Interviewer: The target is a DUF6884 domain-containing protein, with this sequence: MLRKRIALVTACGNKKEETPQKAWKLYKSARVRHLYRRSKELNLPFFIISAKYGLISADEVIEPYNAVMTDEKCEELKEKILSKLKDFDVIIYYRGGARKTYLDCISEVAKELGKELIVFGYGNMGDIGKLADILEEYGER

The starting minibinder is: QSLREAGEEVEEAYAAGDEATGNRLYRETLERAGPEIQAKYQRAKEAIESNEPMAYYAQLSDEEKALFKGFGLFDDVPDEDQ

Structure prediction before any mutation:
Amino acid sequence: MLRKRIALVTACGNKKEETPQKAWKLYKSARVRHLYRRSKELNLPFFIISAKYGLISADEVIEPYNAVMTDEKCEELKEKILSKLKDFDVIIYYRGGARKTYLDCISEVAKELGKELIVFGYGNMGDIGKLADILEEYGER
Amino acid sequence: QSLREAGEEVEEAYAAGDEATGNRLYRETLERAGPEIQAKYQRAKEAIESNEPMAYYAQLSDEEKALFKGFGLFDDVPDEDQ
């Protein structure tokens, strides 16, 4: 029985540290940092969708920037995002309070690739605790 | 303790990965905040779920924005910092 390859994704944060560092630490976002810690506990690949860099691994070192996602930015970054997502069967997206444009961008790419997209996390960050339950539905971690 | 400060404590707990403390502080803070803010929090969740969060966010006070950002809502919204 093939096991599904699952990626965890969330939007970047607005506030950033002022020097280059790993993406999960660059964003001054409790959402991003909490998801990172959970992803390590669950051995789940974790990516952040960025209006400048496209879809990046949470462990990738990046430079600070000032940009927000738009449909135009998504189109410019689409090939990079497609390249990262091709290796996964299921994309789990933590919504939180991030701008809709980030979700719209991931949704469009998932549709183009024929990948399943699961969106969760519409409340407080305690909702991140539901991640393990979502993974159980796929017979995974 | 102000709502802003309460939100910061919730945020710090979750950022550290201490979900149990974050959940407790979130619940205690929301209970203390009273029914008006509880209703606004519920509507904030509905706005996020319906994918129309920014129109509702703009209607919140600075203290409410800070509190809900502490809970993990609207944290990508550009602010002067409140």
């Amino acid at each position: 029985m093939l096991r599904k390859r699952i990626a965890l994704v969330t939007a970047c944060g607005n506030k950033k540290e002022e020097t280059p560092q790993k993406a999960w630490k660059l964003y001054k976002s409790a959402r991003v940092r909490h998801l990172y810690r959970r992803s390590k506990e669950l051995n789940l690949p974790f990516f952040i969708i960025s209006a400048k860099y496209g879809l990046i691994s949470a462990d990738e070192v990046i430079e600070p920037y000032n940009a927000v996602m738009t449909d135009e930015k998504c189109e410019e970054l689409k090939e990079k995002i497609l390249s990262k997502l091709k290796d996964f069967d299921v994309i789990i997206y933590y919504r939180g309070g991030a701008r809709k444009t980030y979700l719209d961008c991931i949704s469009e790419v998932a549709k183009e690739l024929g990948k399943e997209l699961i969106v969760f996390g519409y409340g407080n960050m305690g909702d991140i605790g539901k991640l393990a339950d979502i993974l159980e539905e796929y017979g995974e971690r | 303790q102000s709502l802003r400060e309460a939100g910061e404590e919730v945020e710090e707990a979750y950022a550290a990965g201490d979900e149990a403390t974050g959940n407790r502080l979130y619940r205690e803070t929301l209970e203390r905040a009273g029914p008006e803010i509880q209703a606004k929090y519920q509507r904030a969740k509905e706005a996020i779920e319906s994918n129309e969060p920014m129109a509702y966010y703009a209607q919140l006070s600075d203290e409410e924005k800070a509190l809900f950002k502490g809970f993990g809502l609207f944290d990508d919204v550009p602010d002067e910092d409140q």

Designer: Every structure and binding outcome here is a computer prediction, not a measurement.

Interviewer: Before I order the binder with E11→I, I48→E and P78→Y, does the prediction say they hurt binding?

Designer: No, they are essentially neutral, so the starting design remains the parent. E48 turns a contact with target R95 into a salt bridge and hydrogen bonds to the target's G97 backbone. Y78 shifts from target R99 to N14, and I11 only grazes target A30. Binder Y26 and Y41 lose hydrogen bonds to target N124, perhaps offsetting the gains.

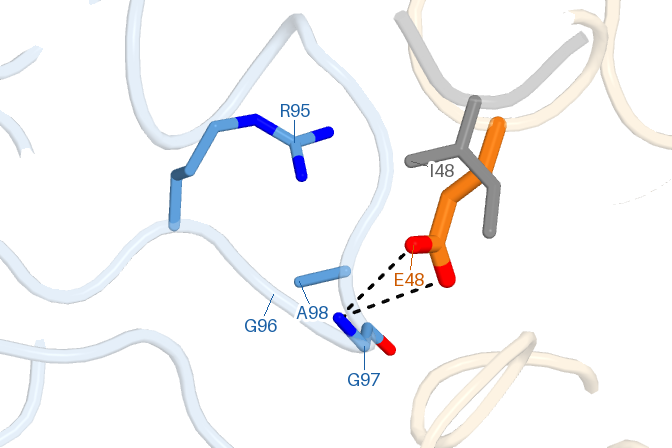
I48→E near target R95 and G97, with the old binder overlaid on the new pose, the old side chain gray, the new orange and target residues blue. The close-ups each come from a single predicted structure, whose polar contacts are dashed; the text goes by what most predictions agree on, which may be fewer bonds.

Interviewer: True or false: G72→L, L73→Y and D75→E strengthen predicted binding.

Designer: False; it gets far weaker, and no reliable bound arrangement emerges. In the parent, L73 rests against target G123, while D75 hydrogen bonds to target S29 and pairs with R31. All three replacements enlarge residues in one loop, which may crowd it.

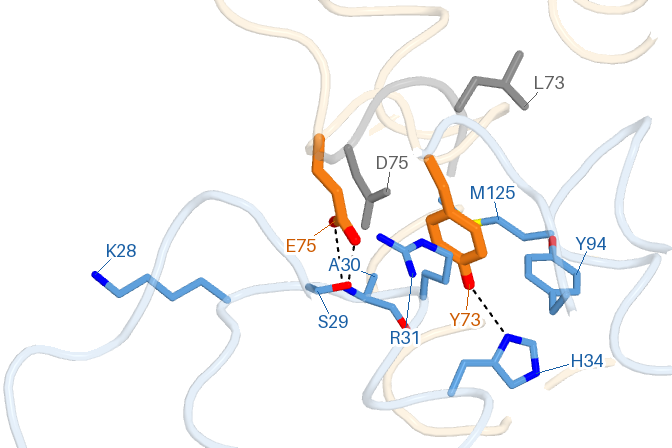
L73→Y and D75→E, with target S29, R31 and M125.

Interviewer: Explain briefly how E19→T, E49→S and P78→H change predicted binding.

Designer: They erode it. Short, neutral T19 hydrogen bonds to target H34 but gives up the salt bridge to R38. S49 hardly reaches target Y122, and binder I48 and N51 lose hold of target R95. A new hydrogen bond from H78 to target N14 apparently cannot compensate.

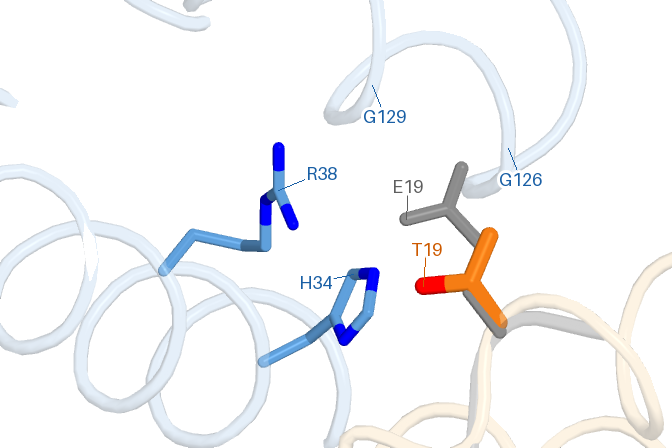
E19→T beside target H34 and R38.

Interviewer: Should I expect Y14→F, A16→E, N51→G and P53→E to hurt binding?

Designer: No, predicted binding is about the same, and the parent stays. F14 loses the hydroxyl's hydrogen bonds but still lies against target M125 and G126, suggesting the ring matters more. G51 loses a hydrogen bond to target R95, while E53 gains a salt bridge there. E16, like the alanine, just brushes target R37.

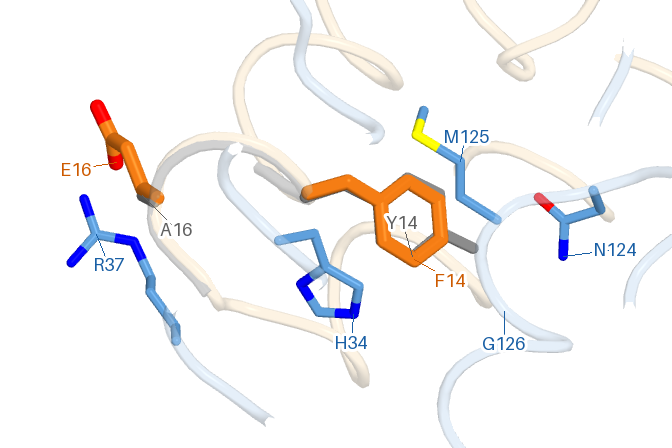
Y14→F and A16→E, with target H34, R37, M125 and G126.

Interviewer: True or false: A15→D, N51→D, K69→R and V77→I strengthen predicted binding.

Designer: True, it improves, and this variant becomes the parent. D15 keeps alanine's contacts with target A30 and R37 and adds a salt bridge to R33. An acid suits that arginine-rich helix, though no variant isolates its effect. D51 drops the contacts with target R95 and K100, R69 has no steady partner, and I77 skims target N14 and R99.

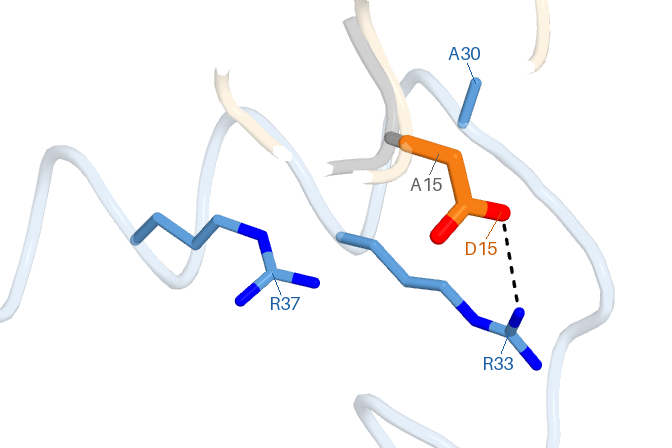
A15→D among target A30, R33 and R37.

Interviewer: How do D15→Y, A16→G, E19→H and F74→K change predicted binding?

Designer: They erode it severely, leaving no dependable pose. The acids that pair with target R33 and R38 both disappear, which plausibly undermines the grip on that helix. Glycine may also loosen the binder's first helix.

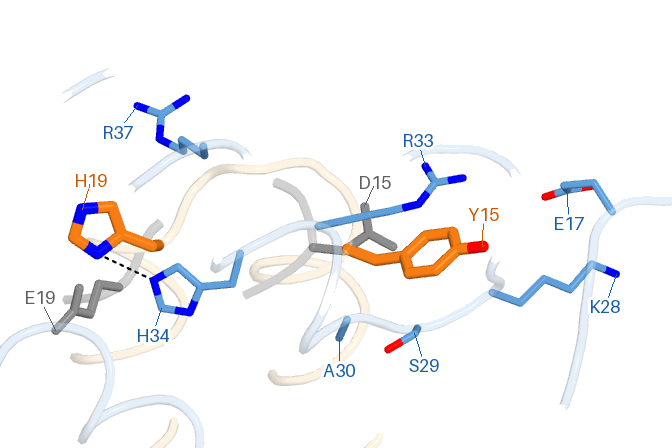
D15→Y and E19→H, with target R33, H34 and R37.

Interviewer: Before E46→W, I77→Q and P78→S go on the order sheet, are they predicted to hurt?

Designer: Yes, binding is expected to suffer. W46 finds no lasting partner, Q77 is as peripheral as the isoleucine, and S78 loosens proline's contact with target N14. Backbone hydrogen bonds appear elsewhere, but binder E19, K45 and E49 lose contacts with target H34, Y122 and R95, respectively. Losing proline's rigidity may also matter.

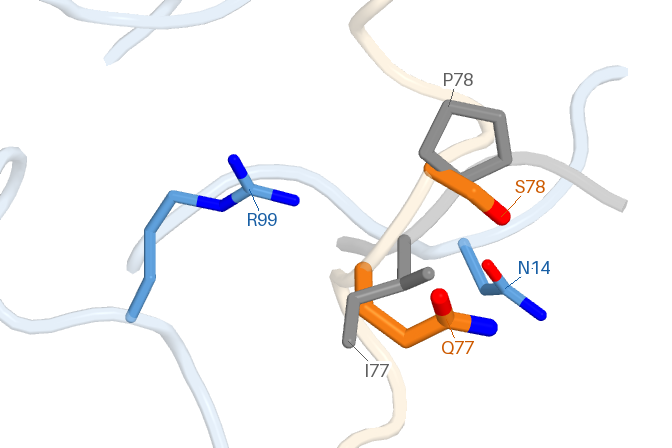
I77→Q and P78→S near target N14 and R99.

Interviewer: True or false: D15→Y, Y41→F, K45→R and D75→S strengthen predicted binding.

Designer: False; it falls sharply, with no trustworthy placement on the target. The replacements remove the acids facing target R33 and R31, plus the hydroxyl that bonds to the target's G123 backbone. Tyrosine at 15 again accompanies a collapse, but again shares the blame.

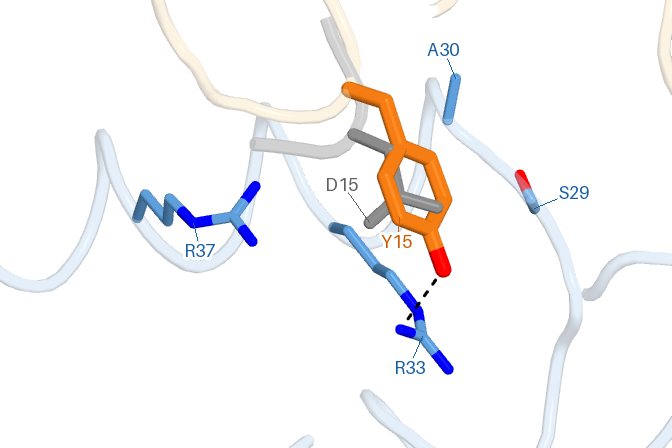
D15→Y with target A30, R33 and R37.

Interviewer: What do S2→T, A16→E and Y26→H do to predicted binding?

Designer: They leave it about as is, so the parent is unchanged. Position 2 has no steady target contact, E16 remains at the fringe of target R37, and H26 sits against target N124 as tyrosine does. Binder D51 gains a salt bridge to target K100 without evident benefit.

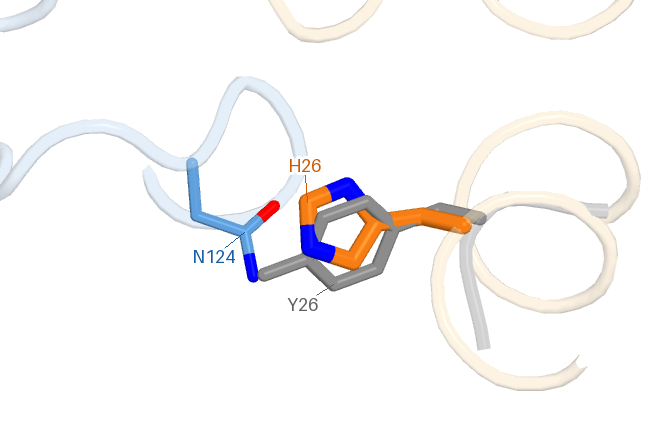
Y26→H beside target N124.

Interviewer: If I order Y26→H, P53→S and M54→L, should I expect binding to suffer?

Designer: No, they are predicted to help, and all three pass into the new parent. L54 settles against target R99, where methionine makes no steady contact, and S53 lightly touches it too. Leucine plausibly suits the hydrocarbon stretch of that arginine. H26 keeps its contact with target N124. Since it also appears in the previous, neutral variant, the gain more likely involves 53 or 54.

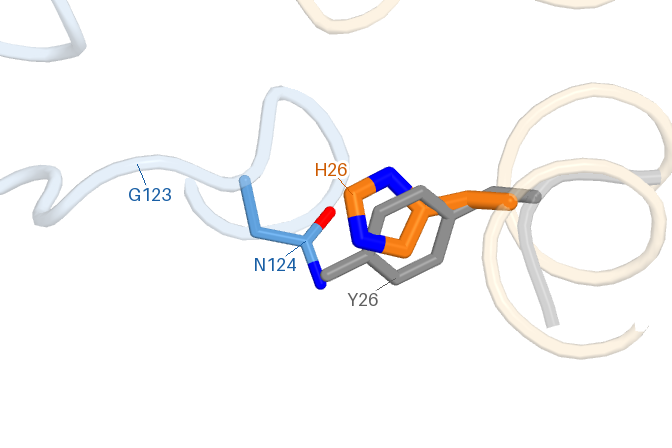
Y26→H with target G123 and N124.

Interviewer: True or false: E11→N, F71→M, F74→L and D75→E strengthen predicted binding.

Designer: False; it becomes much weaker. L74 loses a backbone hydrogen bond to target G97, and binder I48 and D51 slip off target G97 and K100. Yet E75 keeps aspartate's bonds to target N14, S29 and R31, and positions 11 and 71 remain marginal. The contacts don't fully explain a drop this large.

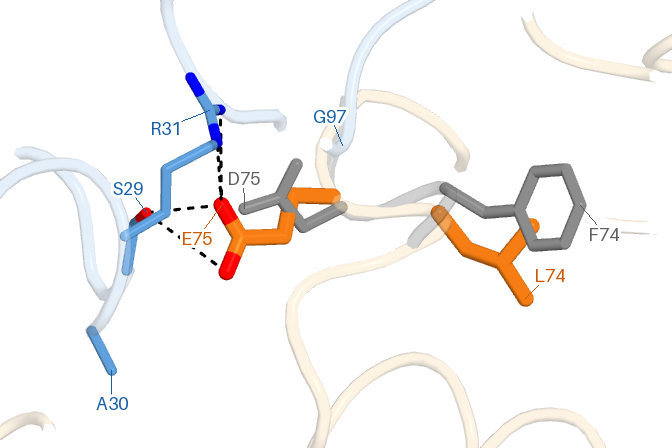
D75→E and F74→L, with target S29, R31 and G97.

Interviewer: Explain how Y14→S, E19→T, L54→Q and I77→E change predicted binding.

Designer: They erode it heavily. Binder Y14 spans target H34, M125 and G126, whereas little S14 reaches only M125. T19 again forfeits the salt bridge to target R38, and Q54 mostly lets go of target R99. E77 gains a salt bridge to R99, seemingly too little to cover those losses.

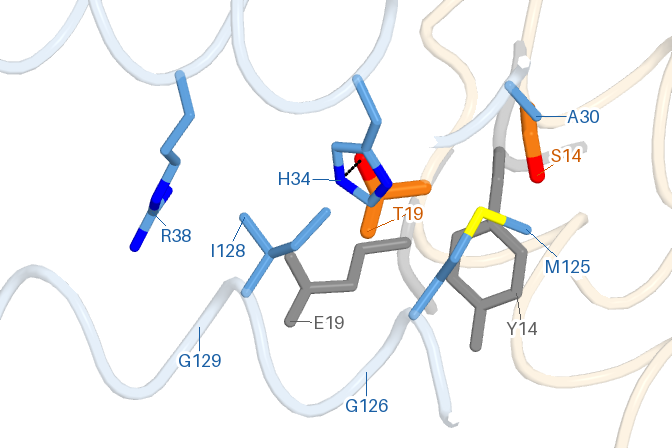
Y14→S and E19→T, with target H34, R38, M125 and G126.

Interviewer: Before I order Y14→E, G70→I and I77→H, are they predicted to hurt binding?

Designer: Yes, badly. E14 likewise retains only target M125, and neighbouring binder D15 loses target A30 and its salt bridge to R33. I70 has no stable contact, while H77 still leans on target R99. I infer that the ring at 14 helps seat this part of the helix.

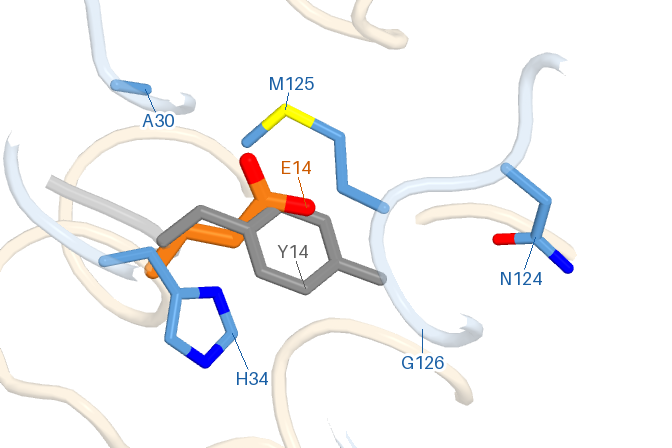
Y14→E with target H34, M125 and G126.

Interviewer: True or false: E11→K, Y14→S, D51→I and L73→I strengthen predicted binding.

Designer: False; it drops steeply, and no convincing complex forms in the model. The ring at 14 is gone again, and K11 puts a positive charge near target K28. The parent's contacts from D51 to target K100 and L73 to target G123 may be disturbed too.

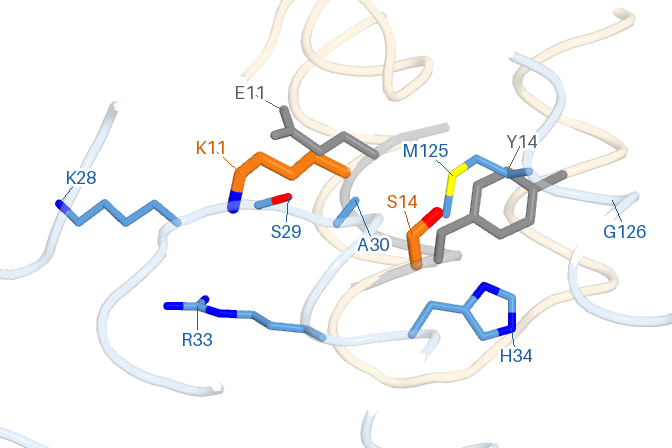
Y14→S and E11→K, with target K28, A30, H34 and M125.

Interviewer: What do Y14→E, F74→Y, D75→I and D79→E do to predicted binding?

Designer: They weaken it greatly, and the pose becomes uncertain. Besides the loss of the ring, isoleucine cannot reproduce D75's side-chain bonds to target S29 and R31. The other replacements are conservative, though F74 bonds to the target's G97 backbone and D79 pairs with target K15, so they could contribute.

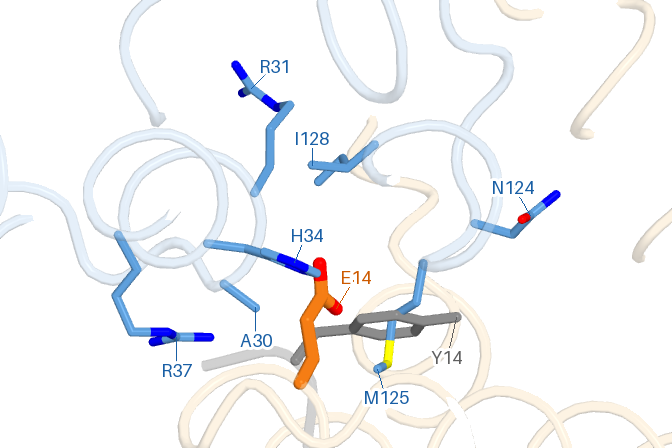
Y14→E with target H34, N124 and M125.

Interviewer: Would ordering D51→E, L54→D and F71→Q mean giving up predicted binding?

Designer: Yes, it suffers, so the parent stays. D54 trades leucine's close fit against target R99 for a salt bridge, while binder I77 loses that arginine and binder D76 loses target Y102. E51 leaves target K100 but stays near the like-charged D104, and Q71 remains marginal. Nonpolar contact with R99 may be worth more here than another charge pair.

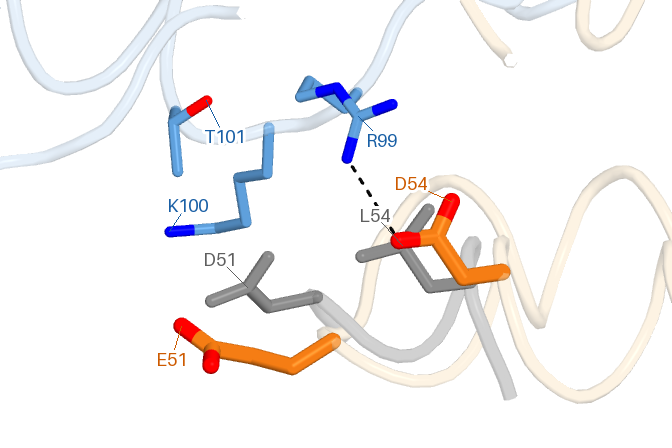
D51→E and L54→D near target R99 and K100.

Interviewer: Which design comes out best overall?

Designer: The one carrying A15→D, N51→D, K69→R and V77→I, followed by Y26→H, P53→S and M54→L. It has a confidently modelled interface and far better predicted binding than the start. Its sequence is: QSLREAGEEVEEAYDAGDEATGNRLHRETLERAGPEIQAKYQRAKEAIESDESLAYYAQLSDEEKALFRGFGLFDDIPDEDQ

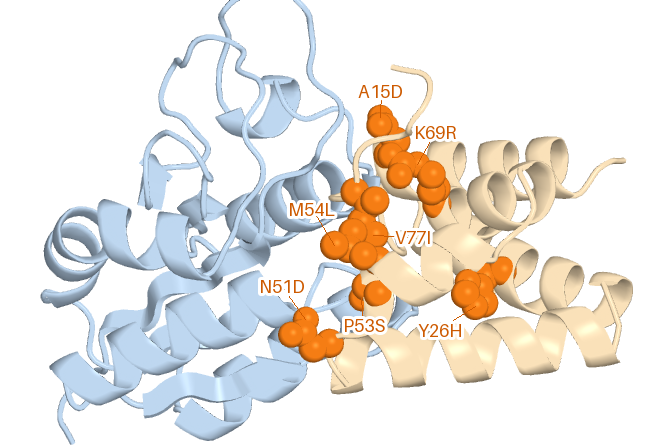
The whole final complex, with the target pale blue, the binder pale orange and side chains that differ from the start as orange spheres.

Interviewer: What does this target want from a binder?

Designer: The predictions favor an aromatic ring at binder position 14, against target H34, M125 and G126, with phenylalanine apparently tolerated. They favor acids facing the target's basic residues: D15 for R33, E19 for R38 and D75 for R31. The final design also pairs E49, D76 and D79 with target R95, R99 and K15. Around target R99, they favor nonpolar side chains such as L54 and I77. Binder Y41, K45 and L73 meet target G123, and the loop backbone at 74 and 75 bonds to target G97 and N14.

They argue against serine or glutamate at 14, removing the acids at 15 and 19, and replacing D75, even with glutamate. An extra salt bridge seems a poor trade when existing contacts go with it. Since every variant combines replacements, each of these preferences is an inference.